Student: The target is the addiction module antidote protein from Robbsia andropogonis.

Its sequence is: MKLEGLTKFDAADYLDSEEAVAAYLTEAVQEDDADSFILALGTVARSRGMGQLARDAGLGRENLYNALAPGKQPRYETIRKLVSALGLRLSVEVAPKVEAHG

The starting nanobody is: QVQLQESGGGLVQPGGSLRLSCAASGFTFSDYSMRWYRQAPGEEREFVAFINKGGDITNYADSVKGRFTISRDNGKNTLYLQMNSLKPEDTAVYFCVAHRFNESASWGQGTQVTVSS

Predicted complex (target, then binder):
């Protein structure tokens, strides 16, 4: 139990690379609800610096804060700018068919 | 209470293989995504691999792609890392990490992997 001192989420140590951020956001989008991905983006933004991410995404700091508030539904354009500013890109793949598992 | 116990580490020659296991208890394993992290002496922890709760989506650090395979058996509450074509640069303590979204991550104690000729 040596690492139990990590009881709080320590985003900076956990989200240590673009790949770790990608995994985190991928996990969040799999939660199949609108809020999880936005919450995850907010967590990443706070760990990287809200002001710097807003500048990199071409957004005002207040606009970024409001867009990432729980329950908000930002435009796809905003999502794309944020993901790009994080050094990532969105892609889609074919989903498993309904009977692919049966 | 979340408990994670890694095993399967050891000393191996370059080019060799090891399979790490992480036994999980105290929580509903199938509700959690799982990750492997590693930490070399004098270095910060680094991401190695991710697998979602259903096991159908994985992601890897560039340094291990094509050599390492993460997998899970939700029936046995066990996470795995198959490590092939090991290099001295893979020497590190490897940690099992459990995460359910919107919760703190839980870390195991780690298992040592040493790749040396």
């Amino acid at each position: 139990m040596k690492l139990e001192g990590l009881t709080k989420f320590d985003a900076a140590d956990y989200l240590d690379s673009e790949e770790a951020v990608a995994a985190y956001l991928t996990e969040a989008v799999q939660e199949d609800d609108a809020d999880s991905f936005i919450l995850a983006l907010g967590t990443v933004a706070r760990s990287r610096g809200m002001g710097q991410l807003a500048r990199d995404a071409g957004l005002g700091r207040e606009n970024l804060y409001n867009a990432l508030a729980p329950g908000k539904q930002p435009r796809y354009e905003t999502i794309r700018k944020l993901v790009s500013a994080l050094g990532l890109r969105l892609s889609v793949e074919v989903a498993p068919k309904v009977e692919a598992h049966g | 209470q979340v408990q994670l116990q890694e095993s399967g580490g050891g000393l191996v020659q370059p080019g060799g293989s090891l399979r790490l296991s992480c036994a999980a208890s105290g929580f509903t394993f199938s509700d959690y995504s799982m990750r492997w992290y590693r930490q070399a002496p004098g270095e910060e922890r680094e991401f190695v691999a991710f697998i979602n709760k259903g096991g159908d989506i994985t992601n890897y650090a560039d340094s291990v792609k094509g050599r390492f395979t993460i997998s899970r058996d939700n029936g046995k509450n066990t996470l795995y890392l198959q490590m092939n074509s090991l290099k001295p640069e893979d020497t590190a303590v490897y940690f099992c990490v459990a995460h359910r979204f919107n919760e703190s991550a839980s870390w195991g104690q780690g298992t040592q992997v040493t790749v040396s000729s």

Tutor: Every structure and outcome here comes from computational prediction, and none from measurement.

Student: What happens with arginine in place of the binder's Ser33?

Tutor: This CDR1 serine hydrogen-bonds to the target's Glu27 and rests against it. With arginine, predicted affinity decreases. No reliable binding pose emerges, so perhaps the long side chain lacks room despite its complementary charge.

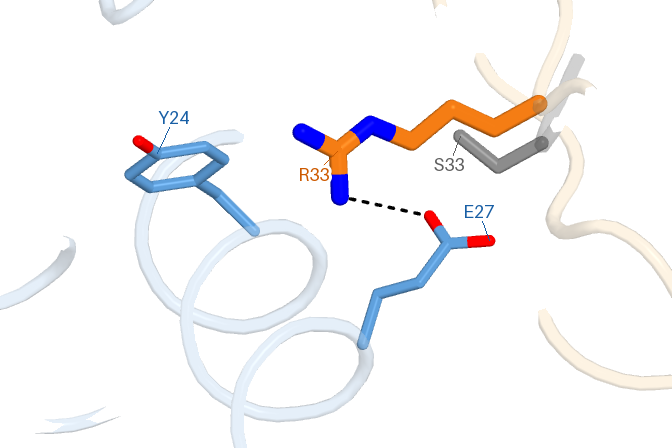
Arginine (orange) in place of the binder's Ser33 (gray), with target Tyr24 and Glu27 in blue. The close-ups each come from a single predicted structure, whose polar contacts are dashed; the text follows the consensus of the predictions, so the two can differ.

Student: And histidine in place of Phe101, in CDR3?

Tutor: The phenylalanine lies against target Tyr24, Ala28, Glu31, Ser36, Leu39 and Ala40, and its backbone hydrogen-bonds to Glu27. The candidate comes out behind in the prediction, with no dependable pose. Histidine may be too polar for this partly hydrophobic patch.

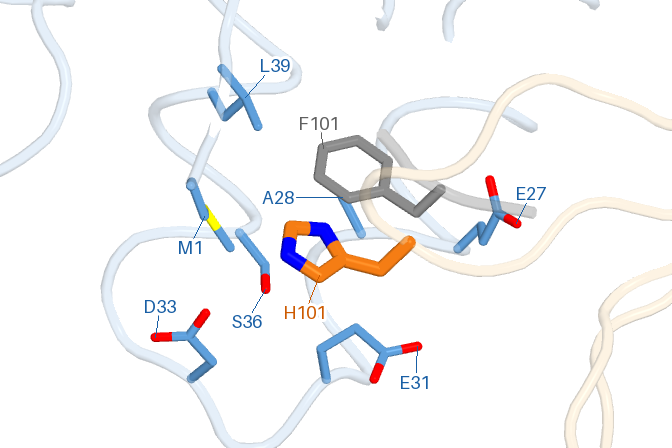
Histidine in place of binder Phe101, with target Glu27, Ala28, Glu31, Ser36 and Leu39.

Student: What about glycine in place of Ser33 together with glutamate in place of Phe101?

Tutor: Both original residues hydrogen-bond to target Glu27, and the phenylalanine covers that same patch. The pair is predicted to be deleterious, and its placement is uncertain. Repulsion from target Glu27 and Glu31 is plausible, but either substitution could be responsible.

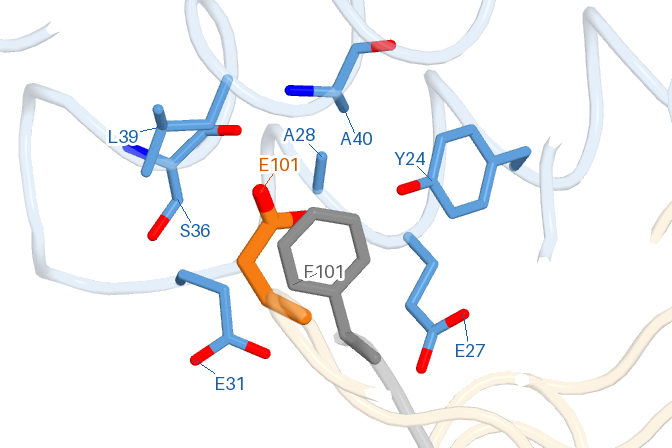
Glutamate in place of binder Phe101, with target Tyr24, Glu27, Ala28 and Glu31.

Student: How does lysine in place of Arg35 fare?

Tutor: This CDR1 arginine forms a salt bridge with target Glu27 and touches Tyr14. Predicted binding is weaker, without a convincing pose. Lysine keeps the charge, so arginine's reach or its flat hydrogen-bonding tip probably matters.

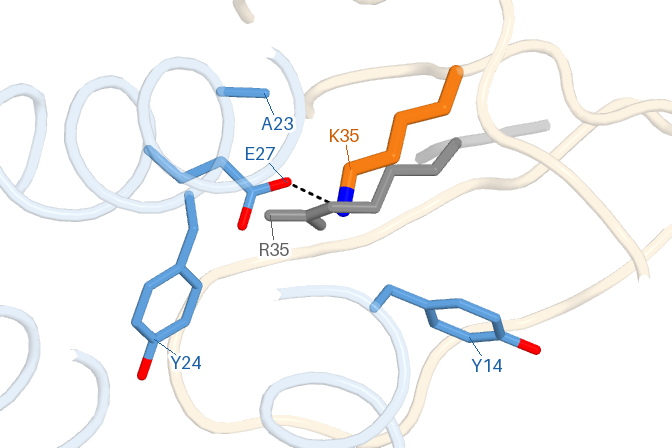
Lysine in place of binder Arg35, with target Tyr14 and Glu27.

Student: In CDR2, what about arginine in place of Asn59?

Tutor: The asparagine only grazes target Glu19, Ala22 and Ala23. Predicted affinity increases, and this candidate becomes the template. Arg59 forms a salt bridge with Glu19 and lies along both alanines, while binder Asp56 now meets target Pro96. A longer, positive side chain seems to span a gap that asparagine leaves open.

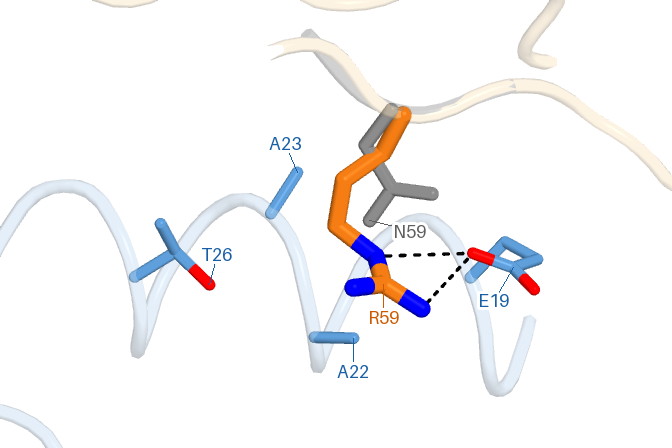
Arginine in place of binder Asn59, with target Glu19, Ala22 and Ala23.

Student: Suppose it now has aspartate in place of Arg59 and tyrosine in place of Phe101?

Tutor: That alters the bridge to target Glu19 and the ring against target Ala28 and Leu39. The result is a large predicted loss, with no trustworthy pose. Aspartate may repel Glu19 and the hydroxyl may be awkward to bury, but their effects cannot be separated.

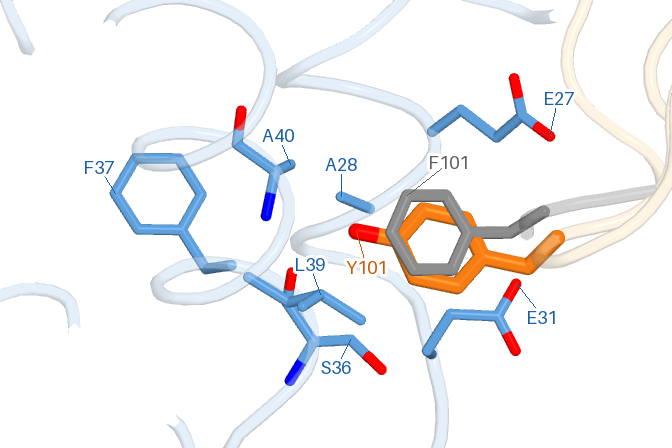
Tyrosine in place of binder Phe101, laid onto the earlier design's pose, with target Ala28, Ser36 and Leu39.

Student: What does phenylalanine in place of Ala105 do?

Tutor: This CDR3 alanine touches only target Tyr14. The candidate comes out ahead in the prediction and is the new template. Phe105 contacts target Ala11 and Tyr14 and makes a backbone-to-backbone hydrogen bond with Phe9. Covering more nonpolar surface probably outweighs what is lost: binder Arg35 and His99 leave target Tyr14, and binder Phe101 leaves target Tyr24.

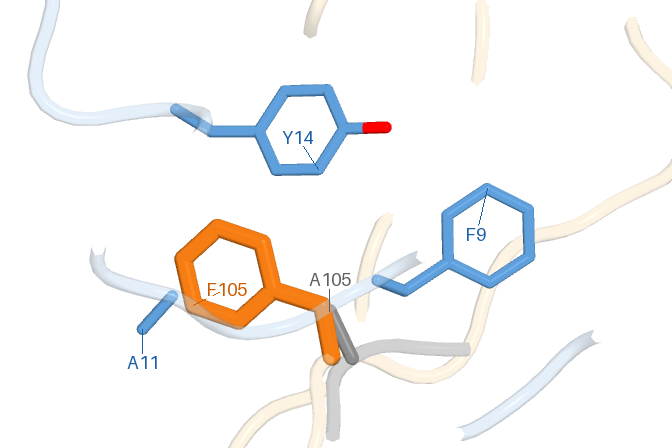
Phenylalanine in place of binder Ala105, with target Phe9, Ala11 and Tyr14.

Student: And histidine in place of Arg59, with isoleucine in place of Phe105?

Tutor: The arginine pairs with target Glu19, and the ring sits against target Ala11 and Tyr14. Predicted binding is much weaker, and the pose is unresolved. Histidine is shorter and mostly uncharged, while isoleucine lacks a flat face, so either could contribute.

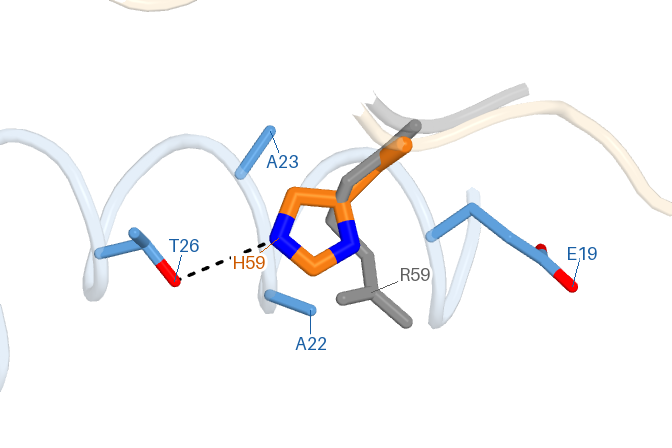
Histidine in place of binder Arg59, with target Glu19, Ala22 and Ala23.

Student: What about isoleucine in place of Phe101 and aspartate in place of Ser104, both in CDR3?

Tutor: In this template, Phe101 contacts target Ala28, Glu31, Ser36 and Leu39, while Ser104 just brushes target Phe9. Together the substitutions give a predicted gain, and both enter the template. Ile101 fits against target Glu27, Ala28 and Ser36, and Asp104 against target Lys8 and Phe9, though near the like-charged Asp10. Binder Phe105 also reaches target Tyr24, and binder Trp107 gains a backbone hydrogen bond with target Thr7. The loop may be better seated, but neither substitution can take sole credit.

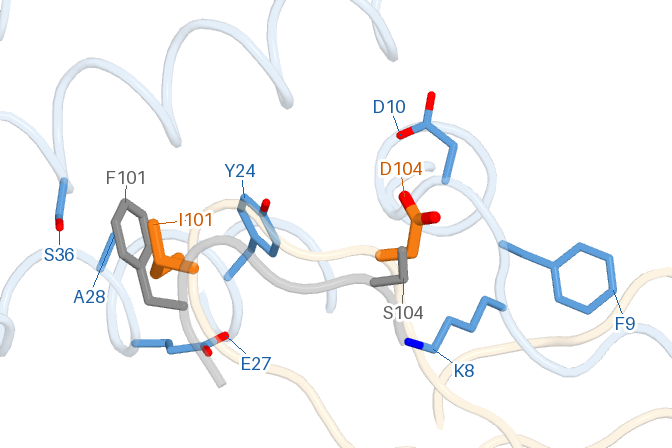
Isoleucine in place of binder Phe101 and aspartate in place of Ser104, with target Lys8, Phe9, Asp10, Glu27, Ala28 and Ser36.

Student: How does arginine in place of Ser33 behave on this template?

Tutor: The serine still hydrogen-bonds to target Glu27. Predicted affinity decreases sharply, again without a credible pose. A loss in both backgrounds supports the idea that space here is limited.

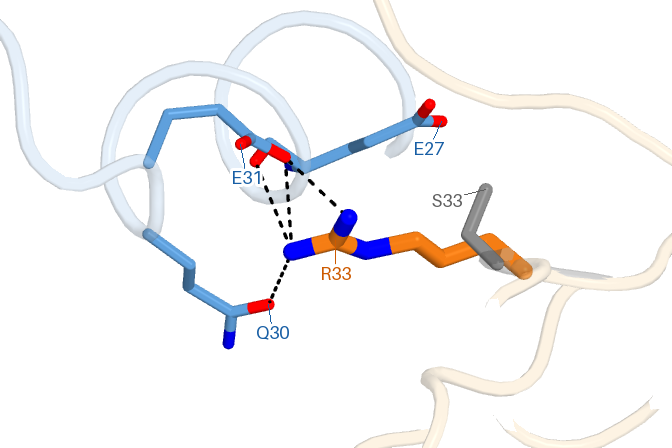
Arginine in place of binder Ser33, with target Glu27, Gln30 and Glu31.

Student: And arginine in place of His99?

Tutor: This CDR3 histidine touches target Tyr24 and hydrogen-bonds to Glu27. The candidate comes out far behind in the prediction. Arginine gains a salt bridge with Glu27 and a hydrogen bond to Tyr24, yet binder Arg59 and Lys65 both lose their bridges to target Glu19. Accommodating it may shift the binder, trading distant contacts for local ones.

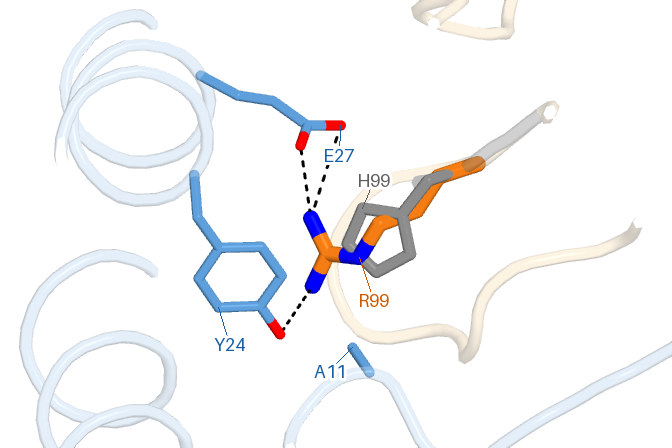
Arginine in place of binder His99, with target Ala11, Tyr24 and Glu27.

Student: What follows from proline in place of Arg35?

Tutor: Here the arginine's contact is its salt bridge with target Glu27. Proline is predicted to be strongly deleterious. It makes no lasting target contact, and binder Phe105 loses target Tyr24. The missing bridge is a likely cause, and proline may also distort the strand.

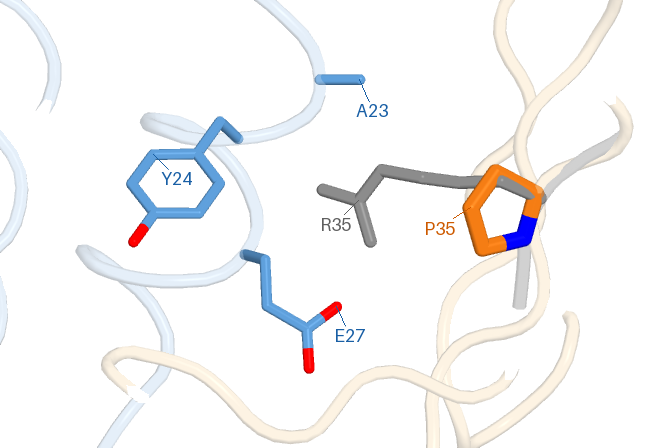
Proline in place of binder Arg35, with target Ala23, Tyr24 and Glu27.

Student: How about aspartate in place of Ser33?

Tutor: That replaces the hydroxyl bonded to target Glu27, and it brings a predicted loss. Aspartate still touches Glu27 but loses the hydrogen bond and puts negative charge near both Glu27 and Glu31 of the target, which probably repel it.

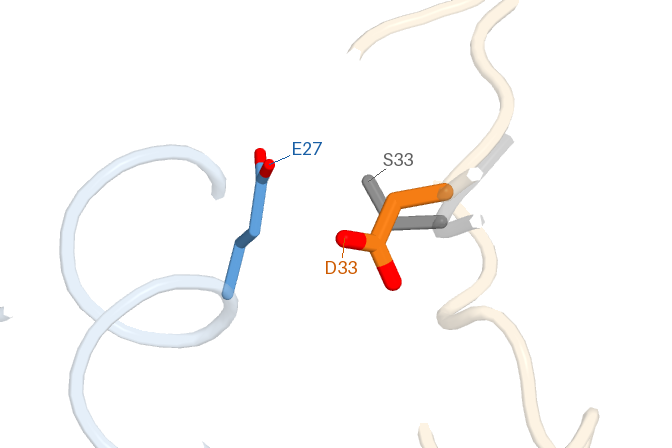
Aspartate in place of binder Ser33, with target Glu27.

Student: What about valine in place of Ile57 and valine in place of Phe105?

Tutor: Ile57, in CDR2, leans on target Thr26, while Phe105 contacts target Ala11, Tyr14 and Tyr24. Predicted affinity decreases greatly, and no pose is dependable. Both substitutions shrink hydrophobic side chains, which may leave gaps at either site.

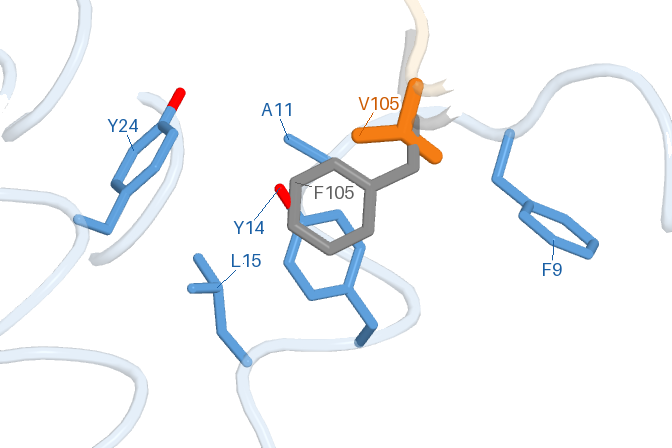
Valine in place of binder Phe105, with target Ala11, Tyr14 and Tyr24.

Student: And glutamine in place of Phe50?

Tutor: This CDR2 ring lies across target Ala23 and Glu27. Predicted binding is far weaker. Glutamine keeps only the Ala23 contact, and binder Glu44 ends up near the like-charged target Asp16. A flexible polar chain is probably a poor replacement for a broad nonpolar face.

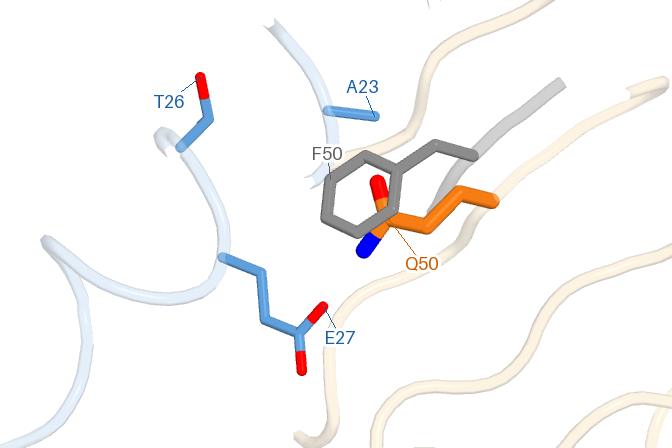
Glutamine in place of binder Phe50, with target Ala23, Thr26 and Glu27.

Student: What if there is tryptophan in place of Phe50 and asparagine in place of Phe105?

Tutor: The first ring covers target Ala23 and Glu27, the second Ala11, Tyr14 and Tyr24. The predicted loss is large, and the binder's position is uncertain. Tryptophan may be too bulky or asparagine too polar, but this pair cannot tell us how tryptophan alone would fare.

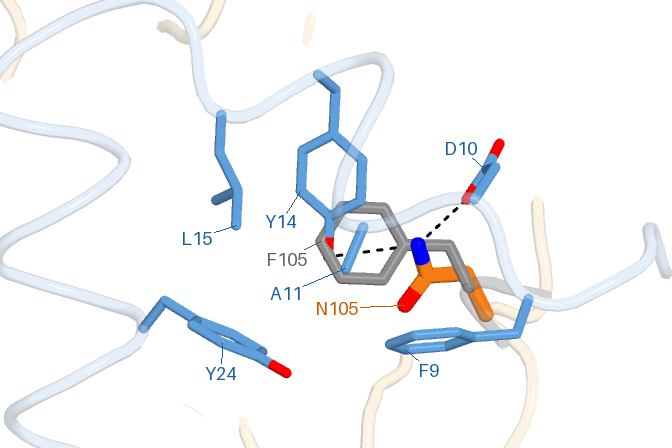
Asparagine in place of binder Phe105, with target Phe9, Ala11, Tyr14 and Tyr24.

Student: And asparagine in place of Phe50, with alanine in place of Phe105?

Tutor: Those same target patches, around Ala23 and Tyr14, each lose a ring. The candidate falls far behind in the prediction, with no settled pose. That fits the earlier single substitutions, which favor phenylalanine at both positions, presumably for its packing.

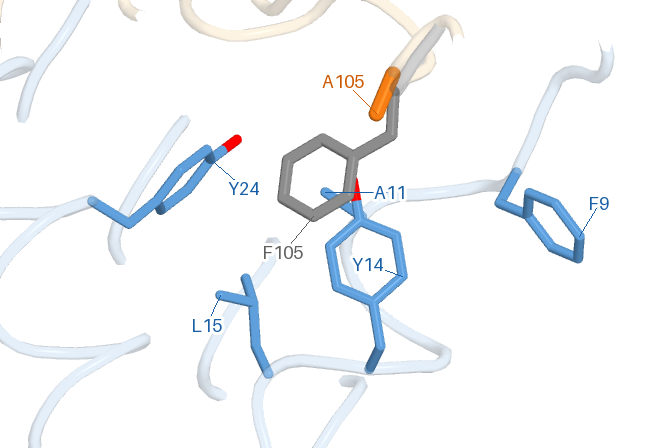
Alanine in place of binder Phe105, with target Ala11, Tyr14 and Tyr24.

Student: What does leucine in place of Asp104 do?

Tutor: The aspartate contacts target Lys8 and Phe9, close to Asp10. Predicted affinity decreases steeply. Leucine keeps both contacts and removes the like-charge pairing, so the contacts do not explain this result.

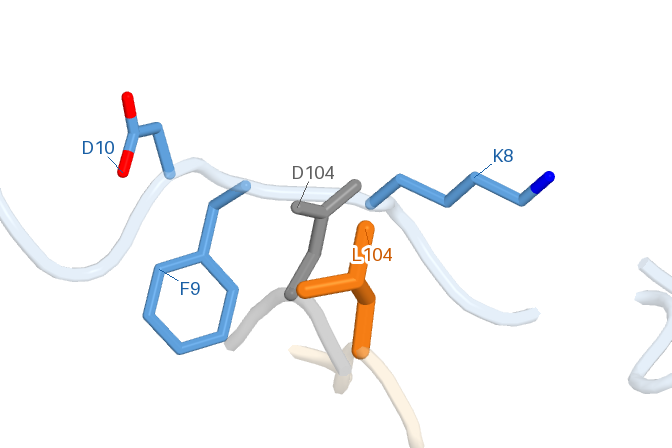
Leucine in place of binder Asp104, with target Lys8, Phe9 and Asp10.

Student: How about isoleucine in place of Arg35 and aspartate in place of Ser106?

Tutor: Arg35 bridges to target Glu27, whereas Ser106, in CDR3, hardly reaches target Thr7 and Lys8. The pair is predicted to be highly deleterious and yields no reliable pose. Losing the arginine is a plausible cause, given its other substitutions, but the aspartate's share is unknown.

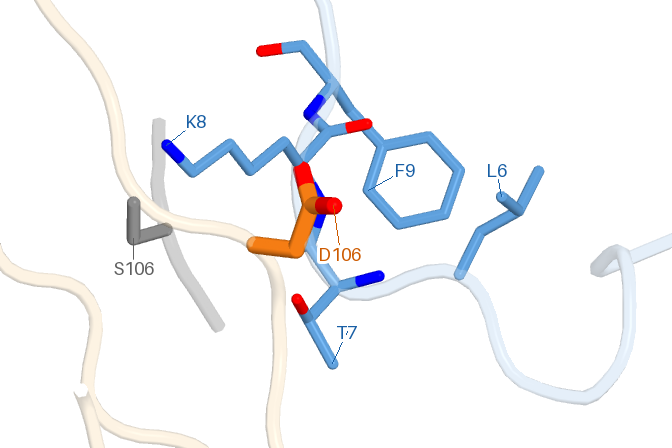
Aspartate in place of binder Ser106, laid onto the earlier design's pose, with target Thr7 and Lys8.

Student: Which design is best overall?

Tutor: It is the template with arginine in place of Asn59, isoleucine in place of Phe101, aspartate in place of Ser104 and phenylalanine in place of Ala105. Its predicted binding is far stronger than the starting nanobody's, and its interface is modelled with confidence.

Its sequence is: QVQLQESGGGLVQPGGSLRLSCAASGFTFSDYSMRWYRQAPGEEREFVAFINKGGDITRYADSVKGRFTISRDNGKNTLYLQMNSLKPEDTAVYFCVAHRINEDFSWGQGTQVTVSS

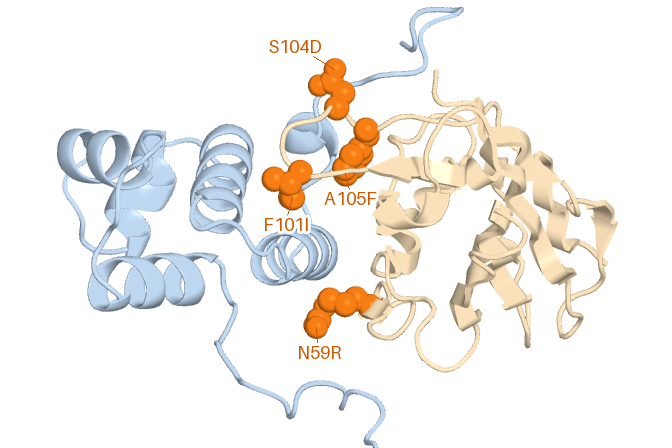
The whole final complex, with the target pale blue, the binder pale orange and the side chains that differ from the start as orange spheres.

Student: So what does this target want from a binder?

Tutor: The predictions favor well-fitted partners for its glutamates. Target Glu27 takes hydrogen bonds from the binder's small Ser33 and from His99, plus a salt bridge from Arg35. Target Glu19 pairs with binder Arg59 and Lys65.

They also favor phenylalanine at binder position 50, over target Ala23, and at 105, against target Ala11, Tyr14 and Tyr24. The binder's Ile101 and Asp104 are favored as a pair, and its framework aromatics Tyr37, Phe47 and Trp107 add contacts, though no candidate varies them.

The predictions argue against bulk or negative charge at binder position 33, replacing Arg35, a polar residue at 50 or 101, a smaller one at 105, and leucine at 104. Positive charge near a target acid is not enough by itself: arginine is favored at 59, where it appears to fill a gap, and disfavored at 33 and 99, where a shorter residue already makes a hydrogen bond.